The target is an HTH luxR-type domain-containing protein from Actinomycetes: MLTAREREVLAHVAGGLANREIGERLFISQKTVSVHVSNILAKLGVTSRTQAAAVALQEGLSPSAADGNTV

The starting design is a 94-residue minibinder: MRRRRRREEEERREIYRLYEEVVLLYEELAAFLIYGFGRPVSPTFIADYRQIIRNYRRYLAGEISYETIREVMEEEREVIAEELERDERRAAAA

Co-folded model of the target and the binder:
Amino acid sequence: MLTAREREVLAHVAGGLANREIGERLFISQKTVSVHVSNILAKLGVTSRTQAAAVALQEGLSPSAADGNTV
Amino acid sequence: MRRRRRREEEERREIYRLYEEVVLLYEELAAFLIYGFGRPVSPTFIADYRQIIRNYRRYLAGEISYETIREVMEEEREVIAEELERDERRAAAA
């Protein structure tokens, strides 16, 4: 079960962003992004970033949707 | 106006305390790596440390909202504290 933050990170991973770029967008460190990615891989039952991106794209996650479209 | 200013002061104090905790944890981890493992801190560690400071300064400049910087600093605190605990356990088990 992914947290809201983990879904946000996963959407950026699916968008092809590196950890540094994700950290810049979310104002968090590369270390923290790496921890989120590791937790995401474990929760999705996949072993690679590419597999996680594929899962996210099949489920319709995108950076714009994952930004928590706040109004 | 007095109520708005008071809230802003309370927010700044809260963020400073969170920021200070995160910085101190980074410093503790650095000391542990140097004294415990005899290693220099990595360039990535230094870059992350500088980013924490930069984001705090951006909050002070009004570029990052209170809600965002609070969540970020709490998140960083948790990540670094867990890493330090893990490293301390590993060293104790050796």

The target site comprises a loop, F27, I28 and S29, and the helical residues R5, L26, Q30, K31, T32, V35 and H36. The binder meets it mainly with helices 2 and 3. Nothing here is measured in a lab: structures and outcomes alike are computed. Every edit is to the binder, and each variant is built on and compared with the incumbent, the best design so far.

Should the binder carry D48Y+E75R, its predicted affinity falls sharply. No reliable pose emerges. D48, on helix 2, hydrogen-bonds to the backbone of target Q30 and K31, while E75, on helix 3, forms a salt bridge with target R5 and a hydrogen bond with H36. Tyrosine may be too bulky for the first job, and arginine brings the wrong charge to the second.

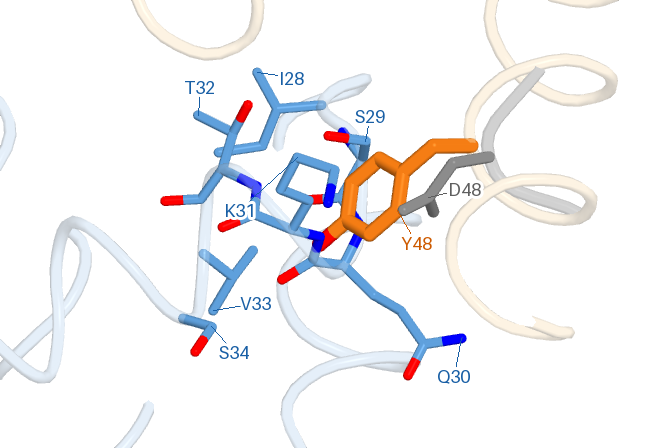
D48Y, laid onto the incumbent's pose, near target S29, Q30 and K31, with the old side chain gray, the new one orange and target residues blue. The close-ups each come from a single predicted structure, whose polar contacts are dashed; the discussion ignores those that don't recur across predictions.

For modelled binding, R58Y+V72L is highly detrimental. R58 on helix 2 and V72 on helix 3 both rest against target F27, and V72 also touches I28. Larger hydrophobic surfaces might crowd this patch, but the variant has no dependable pose in which to check.

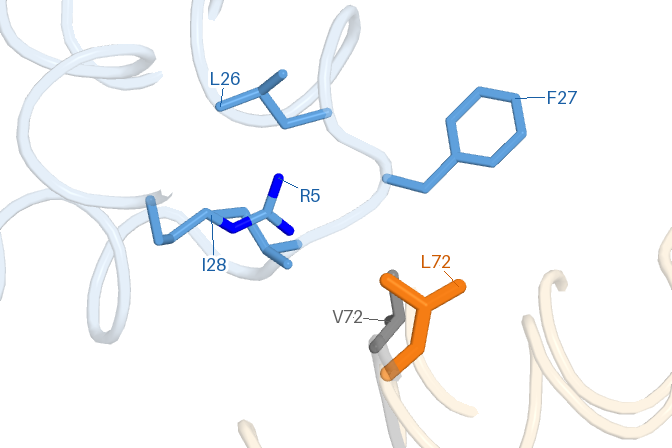
V72L beside target F27 and I28.

With Q51W+E76F, predicted binding worsens greatly. The complex cannot be placed with confidence. Q51, on helix 2, hydrogen-bonds to the backbone of target I28, and E76, on helix 3, to T32 and to both the backbone and side chain of S29. Large aromatic rings are unlikely to reproduce that network.

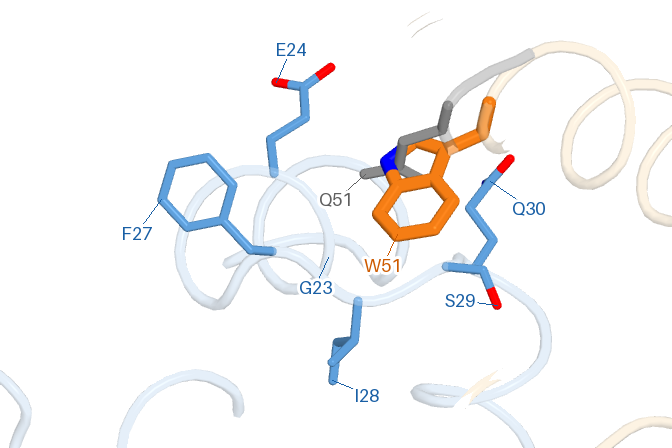
Q51W beside target I28 and S29.

The E75H+E76Y variant should bind far less tightly than the incumbent. It yields no trustworthy pose. Both rings can hydrogen-bond, but neither supplies the negative charge that faced target R5 or the carboxylate that fitted S29 and T32.

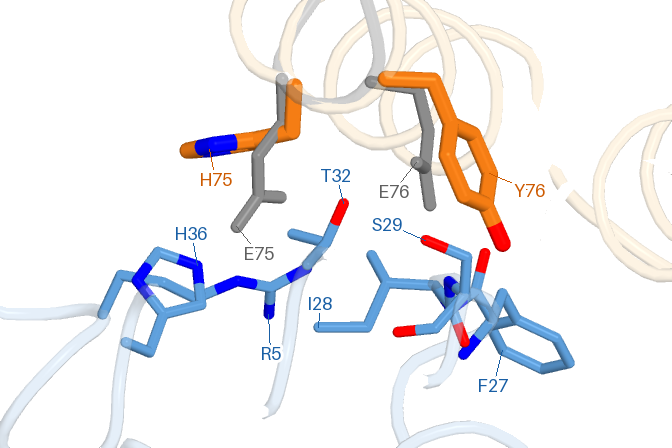
E75H+E76Y, laid onto the incumbent's pose, near target R5, S29, T32 and H36.

If the binder takes T68I+E83P, both on helix 3, expected affinity drops steeply. I68 touches target F27 as threonine did, and binder V79 gains contact with target V35. P83, however, loses the salt bridge to target K31, and proline may also distort the helix, making it the likelier culprit.

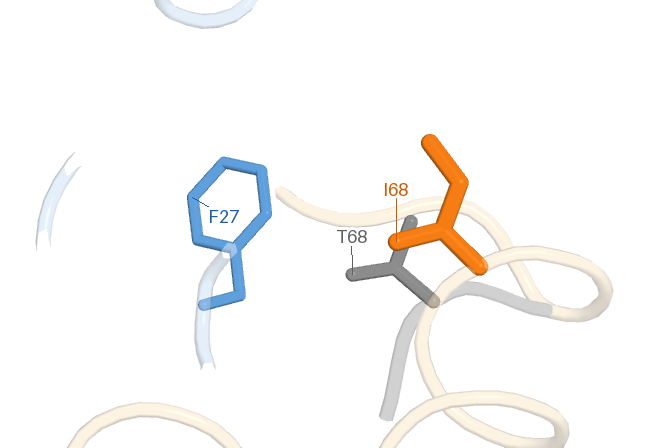
T68I beside target F27.

R39E+E75M is predicted to be very harmful to binding. Loop position 39 has no lasting target contact either way. M75 lies against target R5, I28, T32 and H36, but lacks the salt bridge and hydrogen bond. Binder V79 reaches target V35, while binder R58 leaves F27. Added packing seems a poor substitute for the polar bonds.

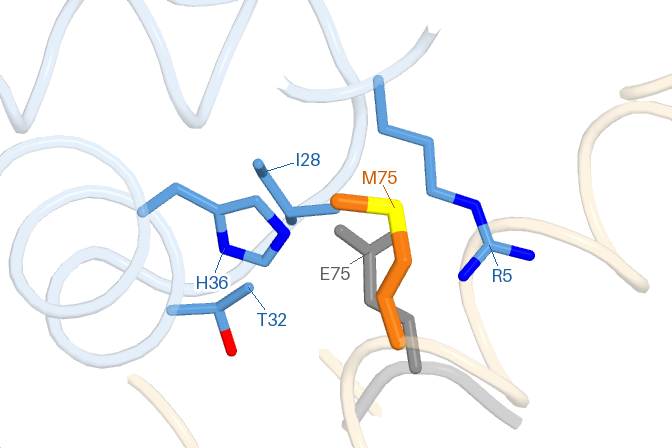
E75M among target R5, I28, T32 and H36.

Under D48N+E75I, computed binding is much worse. No convincing pose forms. Asparagine keeps the shape of aspartate but not its charge, which probably suits the backbone NH groups of target Q30 and K31. Isoleucine offers no polar partner to target R5 or H36.

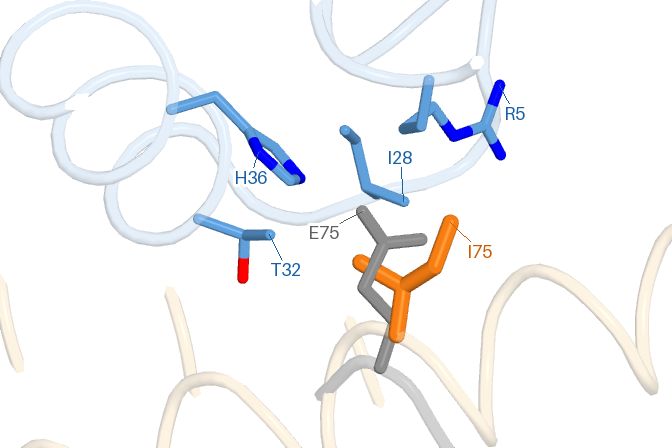
E75I near target R5 and H36.

E75M+E85R should leave the binder holding the target far more weakly. Position 85, on helix 3, has no stable target contact before or after. M75 touches target R5, I28 and H36 without polar bonds, and binder V79 trades target K31 for V35. Binder E71 takes up a salt bridge with R5, apparently an inadequate replacement.

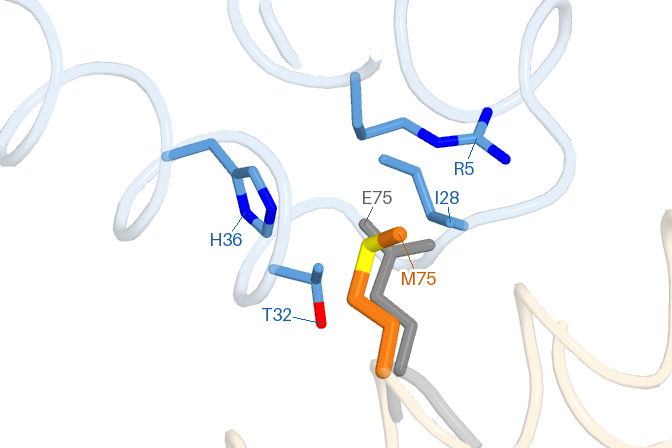
E75M beside target R5, I28 and H36.

Should the binder carry R12K+E75A, predicted affinity falls a long way. The pose becomes uncertain. R12K is a conservative edit on helix 1, at a position without a regular target contact, so suspicion falls on alanine, which is too short and nonpolar to engage target R5 and H36.

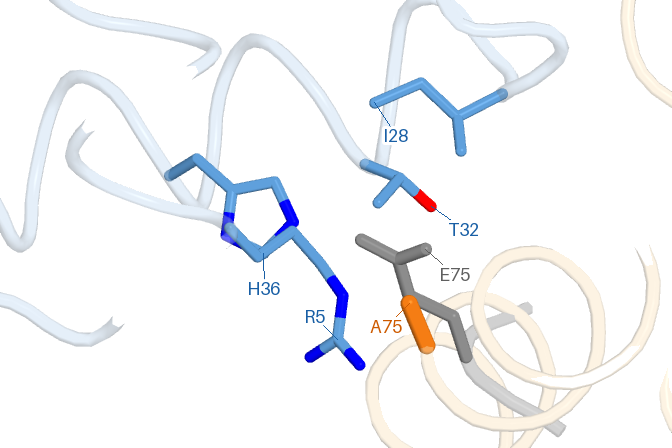
E75A near target R5 and H36.

For predicted binding, E20R+Q51V is beneficial. Position 20, on helix 1, has no steady contact in either form. V51 gives up the hydrogen bond to the backbone of target I28 and packs against S29 instead. Binder V79 gains target V35, while binder D48 stops packing on Q30, and V79 and E83 on K31, though the E83 salt bridge remains. A compact side chain may sit better beside the target loop, but the edits are not separated. Both carry forward in the new incumbent.

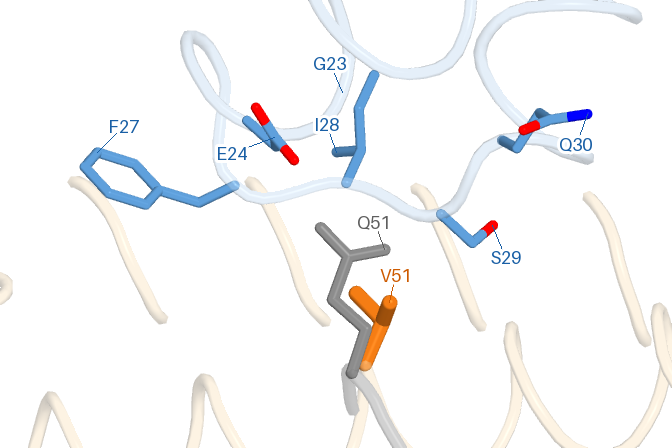
Q51V beside target I28 and S29.

With E75L+E76R, modelled binding deteriorates badly. No credible pose is found. Leucine cannot pair with target R5, and arginine puts a long hydrogen-bond donor where glutamate accepted bonds from target S29 and T32.

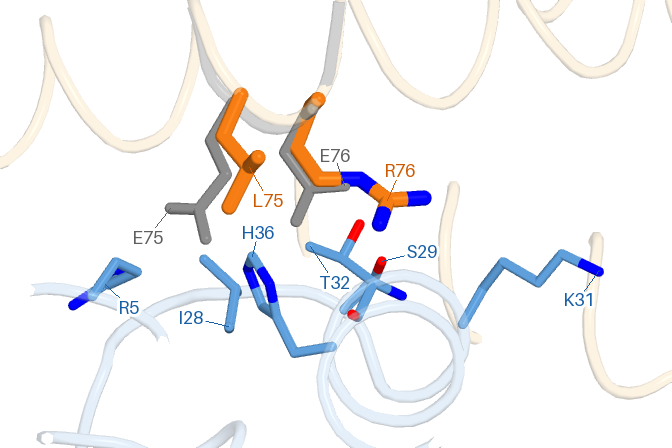
E75L+E76R, laid onto the incumbent's pose, near target R5, S29, T32 and H36.

The E75Y+E76D variant is expected to bind much more weakly than the incumbent. Its placement is unresolved. Aspartate keeps the charge but may fall short of target S29 and T32. Since tyrosine also removes the charge facing target R5, length alone cannot be blamed.

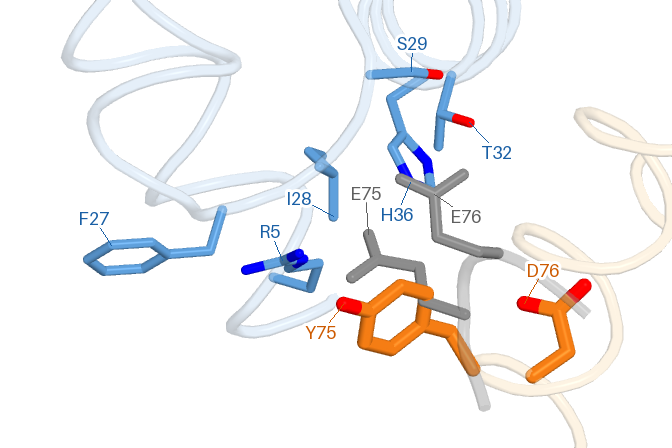
E75Y+E76D near target R5, S29, T32 and H36.

If the binder takes E75D+V79I, computed affinity drops heavily. D75 keeps the salt bridge to target R5 and the hydrogen bond to H36, but no longer packs on R5 or T32. I79, on helix 3, touches target T32 and V35 as valine did, and binder D48 and I80 gain packing on K31. Glutamate's reach may matter, or isoleucine may crowd the helices; the contacts do not settle it.

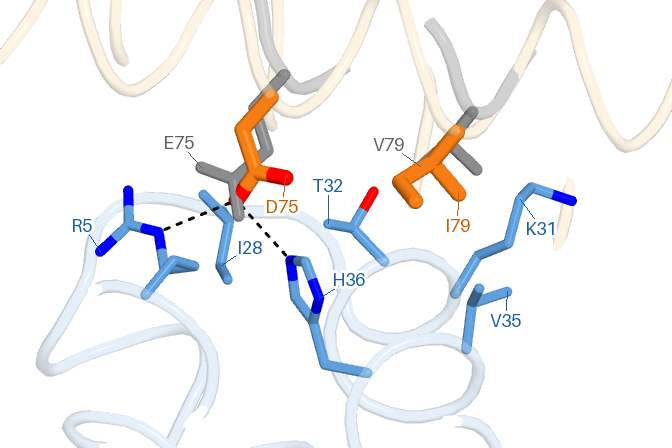
E75D+V79I among target R5, T32, V35 and H36.

In the prediction, Y59F+E75Y is strongly detrimental to binding. There is no firm pose. Y59, on helix 2, has no steady target contact and loses only a hydroxyl, so the more plausible cause is the loss of glutamate between target R5 and H36.

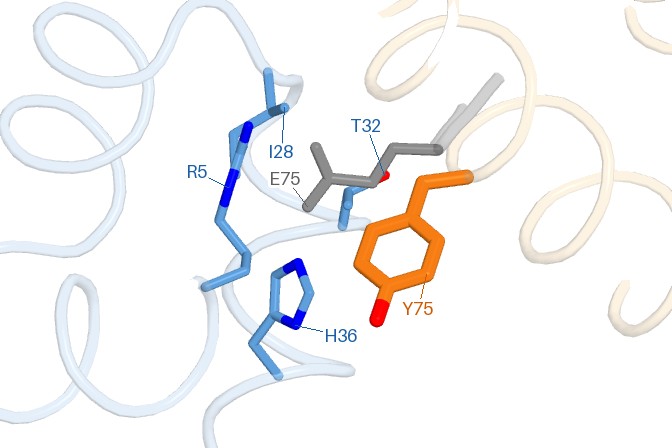
E75Y near target R5 and H36.

Under I64R+E83K, predicted binding worsens markedly. R64, in a binder loop, still touches target F27, and binder V51 and E75 gain contact with I28. K83 packs on target K31 but replaces the salt bridge with two neighbouring positive charges, a likely source of repulsion.

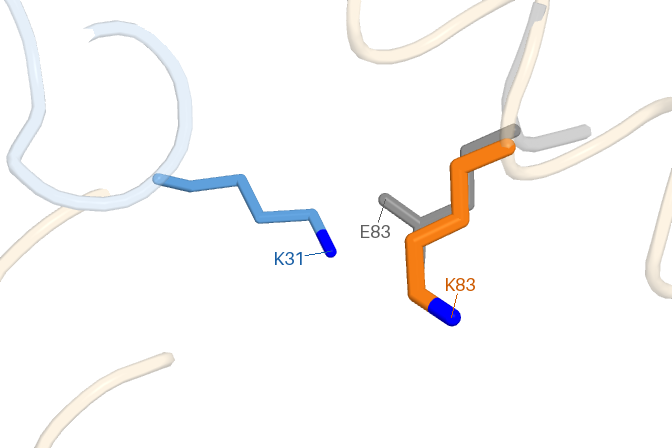
E83K beside target K31.

R58I+E76N should bind far less tightly than the incumbent. The model gives no assured pose. R58 only grazes target F27 in the incumbent, which points toward position 76: asparagine is shorter and uncharged, and probably cannot sustain the bonds to target S29 and T32.

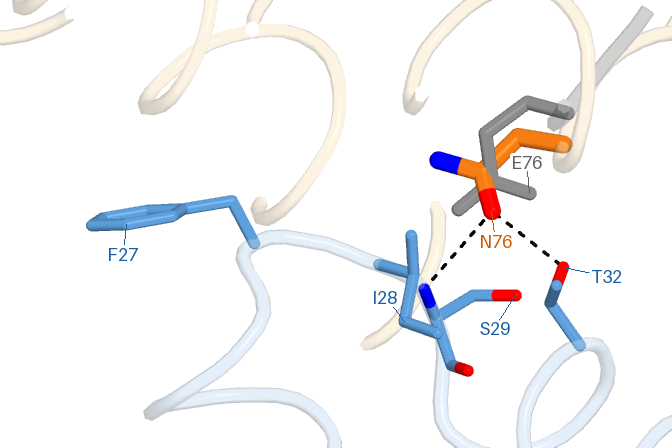
E76N near target I28, S29 and T32.

Should the binder carry F32V+E75A, expected affinity falls severely. Binder position 32, on helix 1, has no consistent target contact either way, though a smaller residue could affect the fold. A75 loses its hold on target R5, T32 and H36. Binder V79, I80 and E83 gain packing on target K31, seemingly too little to compensate.

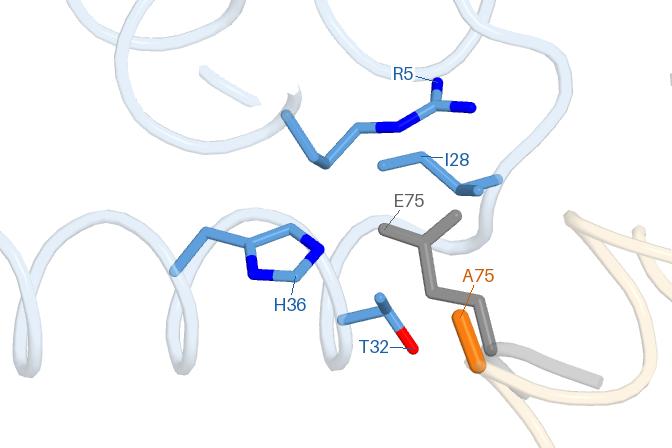
E75A near target R5, T32 and H36.

For modelled binding, T44Q+E88R is beneficial. Q44, on helix 2, just brushes target Q30, where threonine had no steady contact, and binder D48 gains packing on K31. Position 88, on helix 3, has no lasting contact before or after. These small differences do not clearly explain the gain, and neither edit is tested alone. Both are kept.

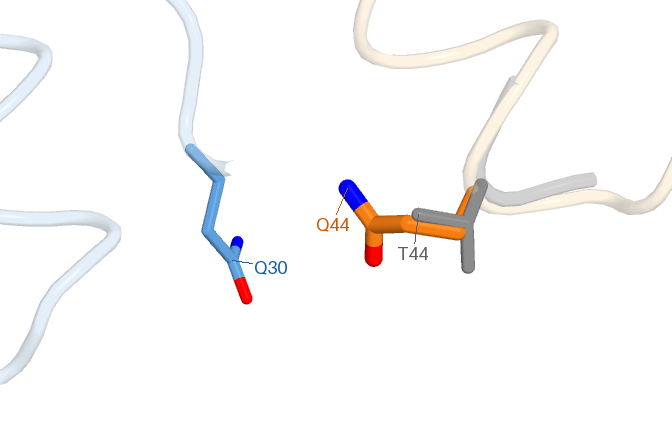
T44Q beside target Q30.

The best design overall is E20R+T44Q+Q51V+E88R, with a confidently modelled interface and better predicted binding than the start: MRRRRRREEEERREIYRLYREVVLLYEELAAFLIYGFGRPVSPQFIADYRVIIRNYRRYLAGEISYETIREVMEEEREVIAEELERDRRRAAAA

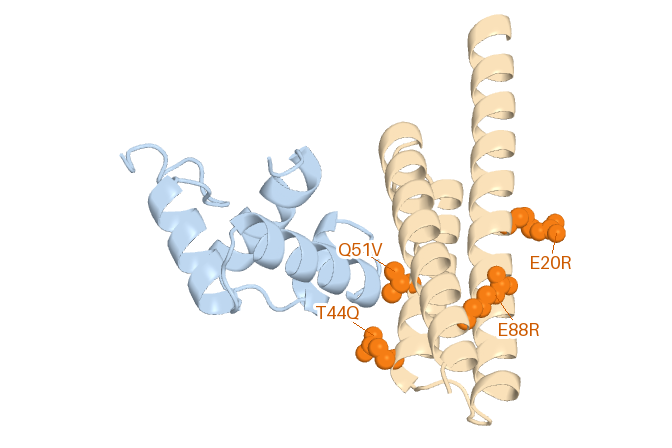
The final complex, with the target pale blue, the binder pale orange and side chains that differ from the start as orange spheres.

The predictions favor a binder that keeps its acidic contacts. Glutamate at 75 pairs with target R5 and H36 and packs on T32, and glutamate at 76 bonds to target S29 and T32. Every variant that replaces either does much worse, even with aspartate, although each carries a second edit. With less evidence, they also favor D48 against the backbone of target Q30 and K31, and E83 opposite the K31 side chain.

Around these, the favored design covers target F27 and I28 with N55, I64, T68 and V72, and target K31, T32 and V35 with Y26, V79 and I80. Compact valine at 51 and glutamine at 44 accompany the gains, as do arginines at 20 and 88, outside the contact surface. The predictions argue against positive charges facing target R5 or K31, bulky or hydrophobic replacements for the acidic residues, and proline in helix 3.